# Shaping a Minibinder Against Toxin ParE

How does a small helical protein cover a greasy surface while accommodating the charges scattered around it? This site on the toxin ParE poses that problem, mixing leucine, isoleucine and aromatic side chains with acidic loop residues and exposed backbone.

Target sequence: MFIRITPLALVDLQDIKKYIFAELQNQAAAENTLRKIIAAYKKLADVPFLGSSLATKIDVPTDYRFLISGAYLIFYKIEDRYISISRIIYGKRDYAKILFGELA

Starting binder, 77 residues: NKEEEERRETMKLIAKLAFILSNAENYSAEEIEKVAKEGRRIFKNFKLSPKEKRILIILLAMAYYVIDKKLEEEKAQ

Predicted starting complex, target first:
């Protein structure tokens, strides 16, 4: 299957890179972290069900799945010919800032 | 009107979840789950927009991730 990254997930990756660079002041460390996240979700092309079902995990009707890679949650959907990477969220961020952009 | 009240309640729950998760070190797993259960009720029973559904799904997923992490930490002690 093919991997597709949504515009919002691409922005999520860019924000993660910026945050890590600001914290570590080390471009190589930031790039290495992004490389690990990307390698993690690329496995879904061969193993689409590697992540967990959110419908089962949180008992609500949804077709979202998620994969944990270190401190990052990778949200995705299995579509006809694509694995759609929907969001990539760092577990210790200010969720209000991230989520209000979608409502506005 | 019922639709406006449901929208207002949904937005209050979203803000509450986002606040609790941003300050998760100050809350127990039980306290977080209580709010998460309210979010699941809203998801199942209210007419939500596609954006509201996506936001609430992400918040609920993160809430249960945090709950699981806190319970694992309690077992390690």
């Amino acid at each position: 299957m093919f991997i597709r990254i949504t515009p919002l997930a691409l922005v999520d990756l860019q924000d993660i890179k910026k945050y890590i660079f600001a914290e570590l002041q080390n471009q190589a460390a930031a790039e290495n972290t992004l490389r690990k996240i990307i390698a993690a979700y690329k496995k879904l092309a061969d193993v689409p069900f590697l992540g967990s079902s959110l419908a089962t995990k949180i008992d609500v009707p949804t077709d979202y799945r998620f994969l944990i890679s270190g401190a990052y949650l990778i949200f995705y959907k299995i579509e006809d010919r694509y694995i759609s990477i929907s969001r990539i969220i760092y577990g210790k961020r200010d969720y209000a800032k991230i989520l209000f952009g979608e409502l506005a | 009107n019922k639709e406006e009240e449901e929208r207002r309640e949904t937005m209050k729950l979203i803000a509450k979840l986002a606040f609790i998760l941003s300050n998760a070190e100050n809350y127990s797993a039980e306290e977080i789950e209580k709010v998460a259960k309210e979010g699941r009720r809203i998801f199942k029973n209210f007419k939500l927009s596609p954006k509201e559904k996506r936001i609430l799904i992400i918040l609920l997923a993160m809430a249960y991730y945090v709950i699981d992490k806190k319970l694992e930490e309690e077992k390690a002690q």

All structures and outcomes here are computed, and none has been checked by experiment. Each variant is built on the current lead and compared with it, and its substitutions carry forward only if it becomes the new lead.

## The nonpolar patch and the Asp59 loop

What do p.Ala18Trp and p.Met62Asp do together?

Prediction: The variant is predicted to bind far worse. In the starting binder, Met62 rests among target Leu73, Phe75, Ile89, Gly91 and Tyr95, and Ala18 also meets that tyrosine. The variant cannot be placed reliably. Burying a carboxylate is probably costly, and tryptophan may crowd the site, but the effects cannot be separated.

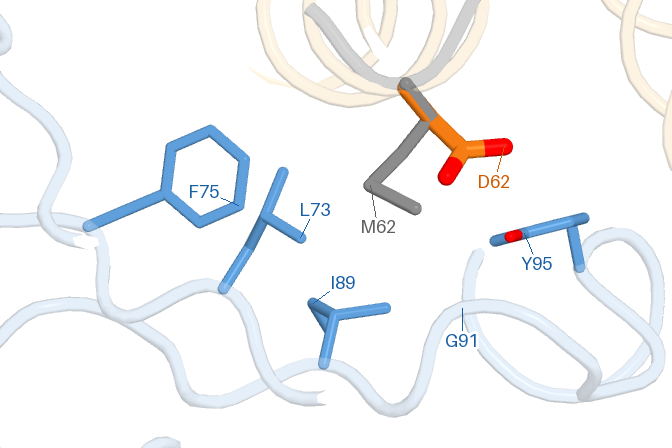
Binder p.Met62Asp, overlaid on the earlier pose, with the old side chain gray, the new one orange, and target Leu73, Phe75, Ile89, Gly91 and Tyr95 blue. Only one of the repeated predictions is pictured each time, with dashes for its possible hydrogen bonds; the text follows the consensus of the predictions, so the two can differ.

How does helix 3 respond to p.Ala61Val and p.Tyr65His?

Prediction: The modelled interface deteriorates. Binder Ala61 originally lies against target Leu54 and Phe75, and binder Tyr65 against target Leu73. No dependable arrangement emerges for the variant. Branched valine may fit poorly, or histidine may be too polar a partner for leucine.

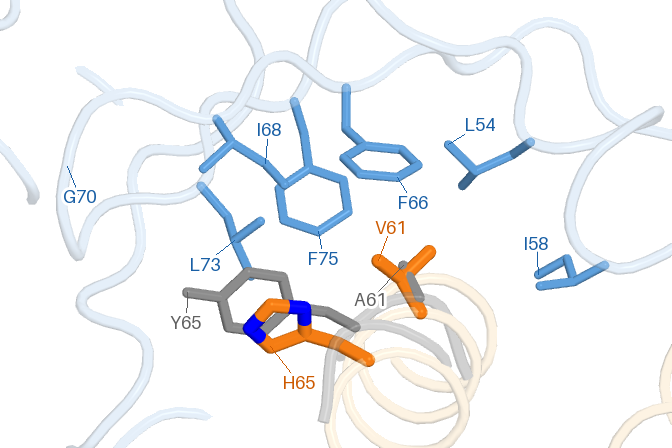
Binder p.Ala61Val and p.Tyr65His near target Leu54, Leu73 and Phe75.

What follows from p.Ile14Met and p.Lys44Arg?

Prediction: The calculation favors the pair, which enters the current lead. On binder helix 1, Met14 reaches target Leu99, whereas isoleucine has no lasting contact. On helix 2, Arg44 preserves lysine's salt bridge and backbone hydrogen bond to target Asp59 but leaves target Val60. Binder Ile57 also gains contact with target Ile58. Added nonpolar packing is a plausible cause, though neither substitution is tested alone.

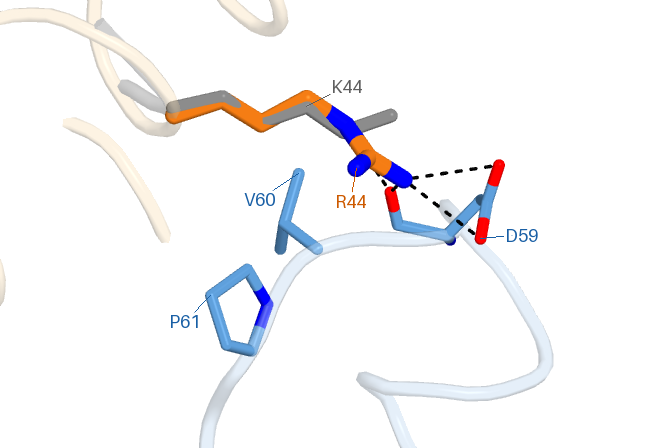
Binder p.Lys44Arg beside target Asp59, Val60 and Pro61.

## Around target Tyr95 and Leu73

Does p.Ala18Gly change the fit of helix 1?

Prediction: The computed effect is neutral. Without its methyl group, binder residue 18 goes from resting on target Tyr95 to grazing it and Ala96, and binder Ile58 loses target Ile98. The methyl seems to contribute little.

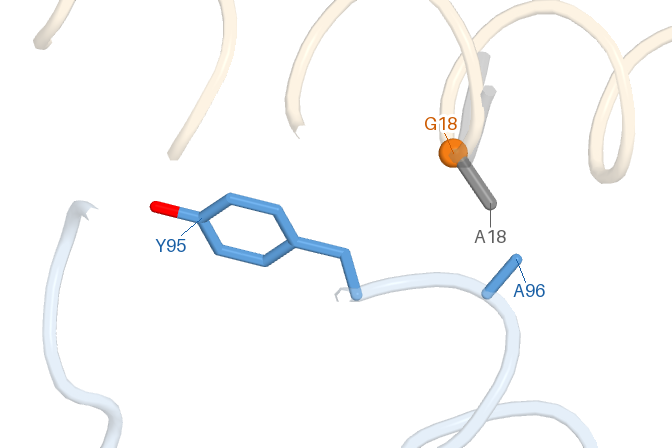
Binder p.Ala18Gly beside target Tyr95 and Ala96.

What happens with p.Tyr65Leu?

Prediction: Predicted binding stays about the same. The binder's tyrosine meets target Ile68, Leu73 and Gly91, while leucine meets Phe66 and Leu73. Elsewhere, some packing against target Phe75, Ile98 and Glu102 disappears, and binder Lys69 approaches the similarly charged target Lys92. An aromatic ring appears dispensable here if a nonpolar side chain replaces it.

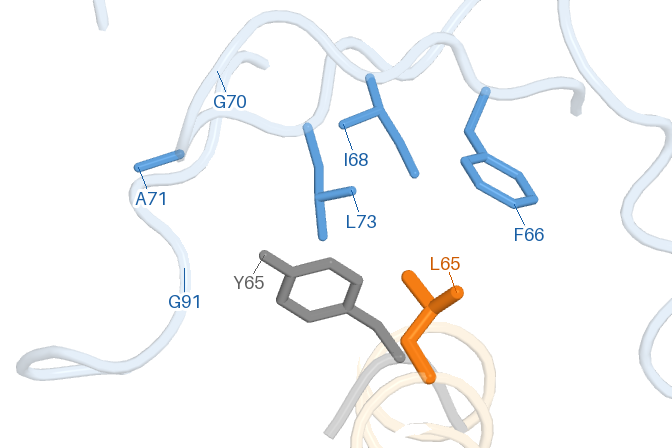
Binder p.Tyr65Leu among target Phe66, Ile68, Leu73 and Gly91.

How do p.Leu21Ala and p.Ile58Asn fare?

Prediction: The predicted effect is strongly negative. In the current lead, binder Leu21 touches target Tyr95, and binder Ile58 sits against target Phe75, Arg87 and Ile98. The variant's placement is too uncertain to read. Shortening one hydrophobic side chain and making another polar probably strips away useful packing.

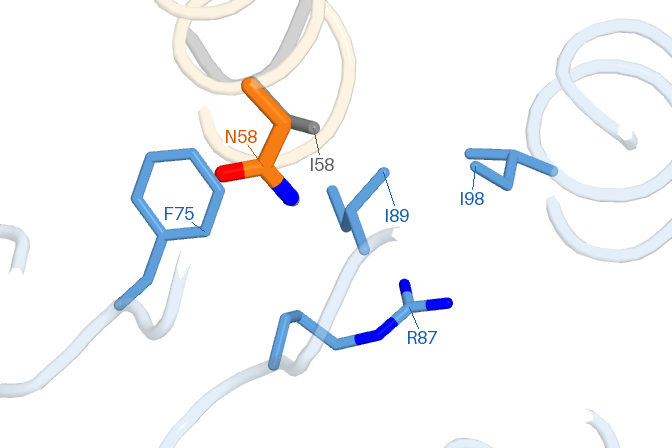
Binder p.Ile58Asn among target Phe75, Arg87, Ile89 and Ile98.

What about p.Leu21Ser with p.Ile55Phe?

Prediction: This variant is predicted to bind worse. Serine only brushes target Tyr95, where leucine rests against it. On helix 3, phenylalanine retains target Leu99 and Glu102 but trades Leu103 for Ile98. Binder Arg54 loses its salt bridge to target Glu102, and binder Ile57 and Ile58 lose some packing. Either the uncovered tyrosine or disruption by the rigid ring could be responsible.

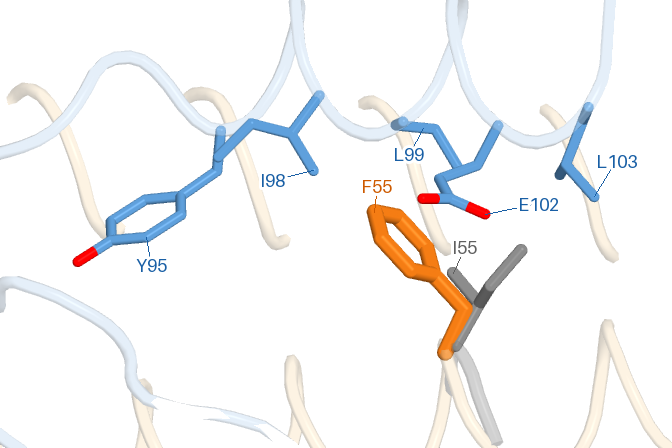
Binder p.Ile55Phe near target Ile98, Leu99, Glu102 and Leu103.

What is the effect of p.Ala18Val and p.Tyr27Phe?

Prediction: The calculation disfavors them. Binder residue 18 shifts its contact from target Tyr95 to Ala96, while residue 27, in a binder loop, has no stable partner before or after. Valine's branching may suit this helical position poorly, but the contacts do not settle the cause.

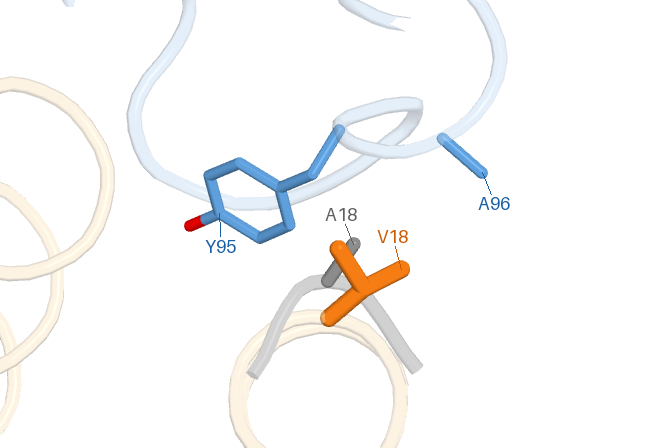
Binder p.Ala18Val beside target Tyr95 and Ala96.

## Binder helix 3 and its neighbors

How do p.Arg40Leu, p.Met62His and p.Tyr65Trp combine?

Prediction: The modelled interface deteriorates sharply. Binder Arg40 normally forms a salt bridge with target Asp59 and a hydrogen bond to the backbone of target Ile58, and leucine can supply neither. Histidine brings polarity to the patch around target Leu73 and Phe75, and tryptophan adds bulk nearby. Without a trustworthy complex, any of these remains a possible cause.

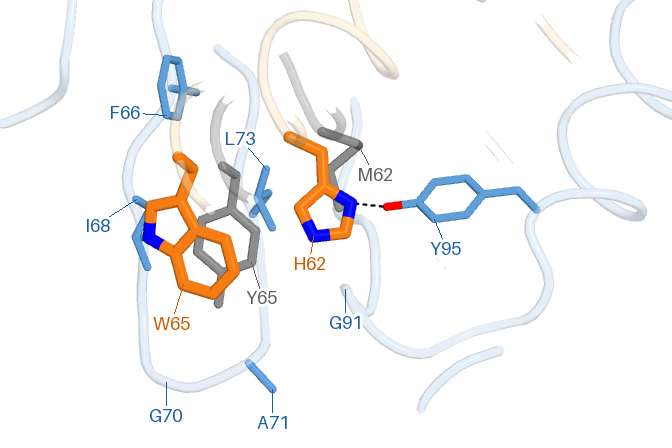
Binder p.Met62His and p.Tyr65Trp near target Ile68, Leu73, Gly91 and Tyr95.

What comes of p.Ala15Lys, p.Ile55Met and p.Ile57Val?

Prediction: The variant is predicted to bind better and becomes the current lead. Binder residue 15 gives up a faint touch on target Leu99. Binder Met55 keeps target Glu102 and Leu103 but loses Leu99, and binder Val57 keeps target Thr62 and Tyr64 but loses Ile58. These losses do not explain the gain, although a more flexible or smaller side chain might ease the fit.

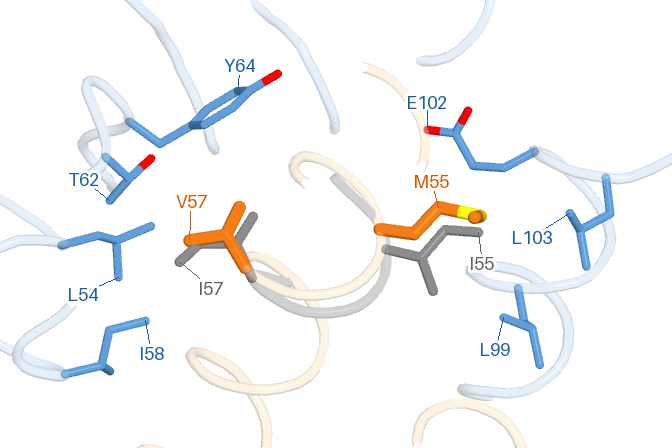
Binder p.Ile57Val and p.Ile55Met with target Thr62, Tyr64, Leu99, Glu102 and Leu103.

How does the interface respond to p.Arg44Asn and p.Ile58Gln?

Prediction: The pair is heavily disfavored by the calculation. Short, neutral asparagine loses arginine's salt bridge and hydrogen bond to target Asp59. Glutamine merely skims target Phe75 and Arg87, where isoleucine sits firmly, and binder Met62 also loses Phe75. Both polar anchoring and hydrophobic packing appear to suffer, in unknown proportions.

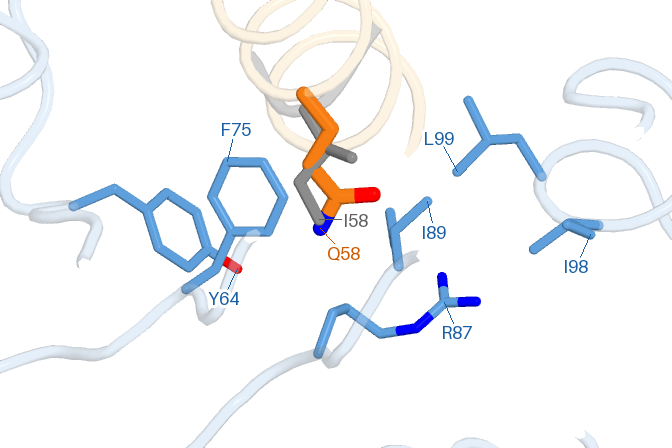
Binder p.Ile58Gln among target Phe75, Arg87, Ile89 and Leu99.

What do p.Ser22Thr and p.Ala61Leu bring?

Prediction: Predicted binding is much worse. Threonine lacks serine's hydrogen bond to the backbone of target Tyr95. Leucine keeps target Leu54 and Phe75 and adds Phe66, yet binder Met62 loses Phe75. Despite further packing gains nearby, the larger residue may disturb how helix 3 sits, and the missing hydrogen bond may also matter.

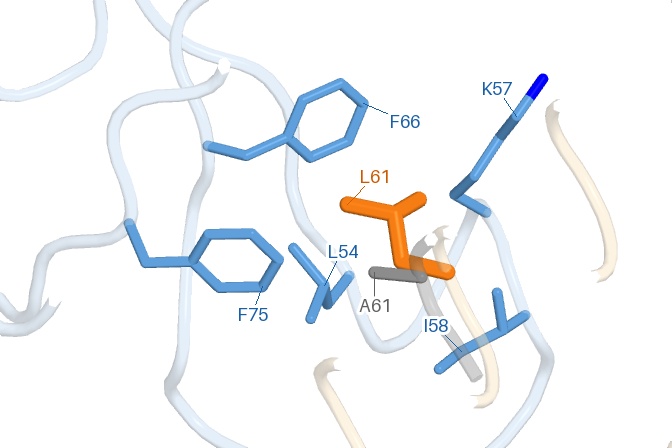
Binder p.Ala61Leu against target Leu54, Phe66 and Phe75.

## The interface edges and adjoining packing

What does p.Ala24Ser do on helix 1?

Prediction: The calculation shows no clear preference. Neither side chain makes sustained contact with the target, which probably leaves the hydroxyl little to do. Binder Met55 and Tyr65 pick up target Leu99 and Ile68, respectively, without evident benefit.

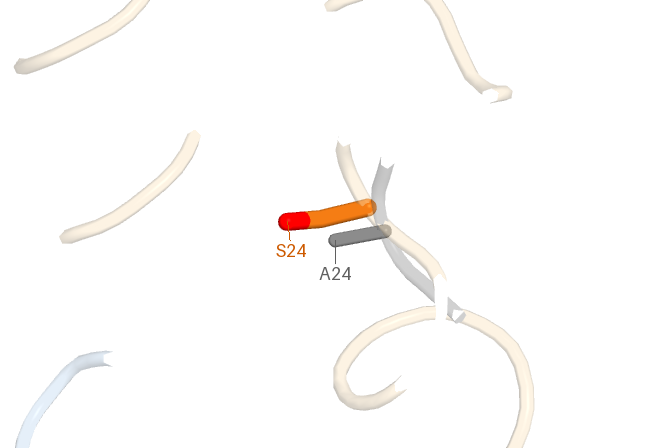
Binder p.Ala24Ser, with no target residue near enough to draw.

How do p.Arg40Ile, p.Lys51Arg and p.Leu60Ile fare?

Prediction: Their predicted effect is large and negative. Binder Ile40 still touches target Val60, but the salt bridge to target Asp59 and the hydrogen bond to the target Ile58 backbone vanish. Binder Arg51 lacks lysine's hydrogen bond to the target Glu102 backbone, while binder Ile60 maintains contact with target Ile58. Since packing survives, the lost polar interactions are the likelier cause.

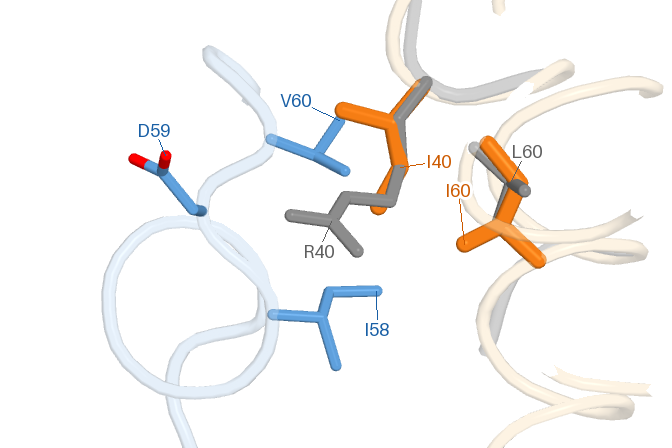
Binder p.Arg40Ile and p.Leu60Ile beside target Ile58, Asp59 and Val60.

What results from p.Lys51Arg, p.Met55Lys and p.Met62Leu?

Prediction: Modelled binding is essentially unchanged. Binder Arg51 leaves target Glu102, and binder Lys55 exchanges packing on target Glu102 and Leu103 for a glancing touch on Leu99. Of methionine's partners, binder Leu62 keeps only target Ile89 and Tyr95. The contacts do not account for this tolerance, but the Glu102 edge may be forgiving, and leucine keeps position 62 nonpolar.

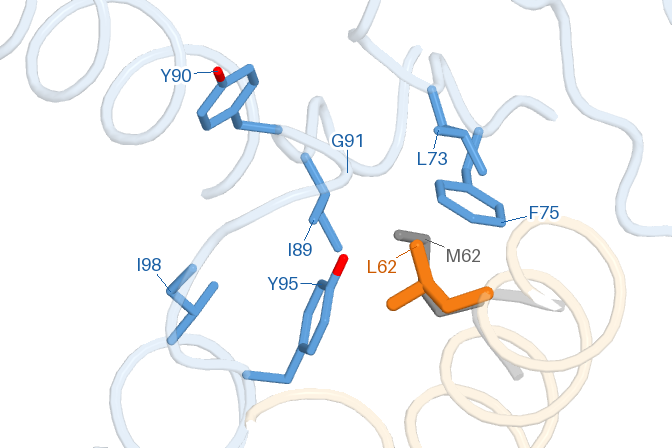
Binder p.Met62Leu among target Leu73, Phe75, Ile89 and Tyr95.

How does helix 2 respond to p.Phe43Val?

Prediction: The modelled interface improves, making this variant the current lead. Valine retains phenylalanine's contacts with target Val60 and Pro61. Binder Lys53 gains a hydrogen bond to the target Pro61 backbone, while binder Met55 and Val57 reach target Leu99 and Leu54, respectively. The smaller side chain may let neighboring residues settle against the target.

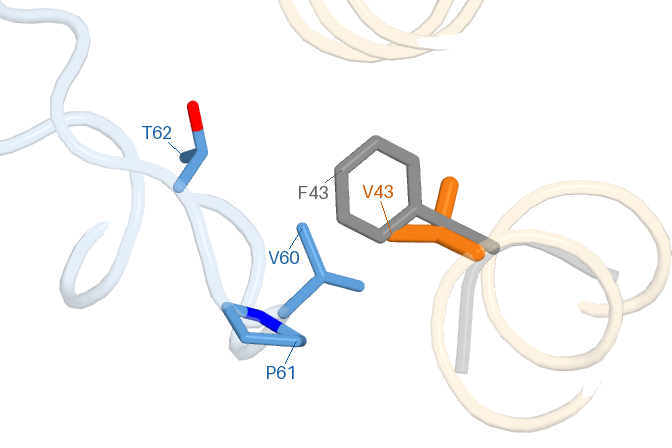
Binder p.Phe43Val beside target Val60, Pro61 and Thr62.

## The whole interface

The best design carries p.Ile14Met, p.Ala15Lys, p.Phe43Val, p.Lys44Arg, p.Ile55Met and p.Ile57Val. It is predicted to bind far better than the starting binder, with a confidently modelled interface.

Final sequence: NKEEEERRETMKLMKKLAFILSNAENYSAEEIEKVAKEGRRIVRNFKLSPKEKRMLVILLAMAYYVIDKKLEEEKAQ

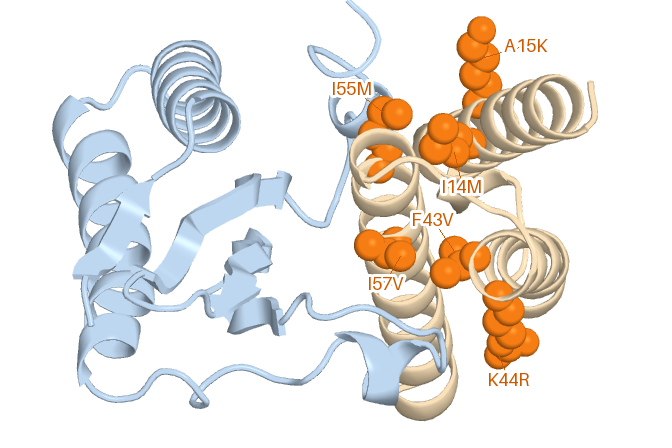
The final complex, with the target pale blue, the binder pale orange and side chains that differ from the start as orange spheres.

The predictions favor a nonpolar face on binder helix 3, with isoleucine at 58, small alanine at 61, methionine or perhaps leucine at 62, and tyrosine or leucine at 65. These cover the target around Leu73, Phe75 and Tyr95, supported by binder Met14, Leu21, Met55 and Val57. At the target's Asp59 loop, they favor binder arginines at 40 and 44, which pair with the acid and hydrogen bond to backbone, alongside compact valine at 43.

The calculations argue against polar residues at binder positions 58 and 62, extra bulk at 18 and 61, shortening Leu21, and removing the positive charges facing target Asp59. Each of these cautions is inferred from variants with several substitutions, so the cost at any single position remains uncertain.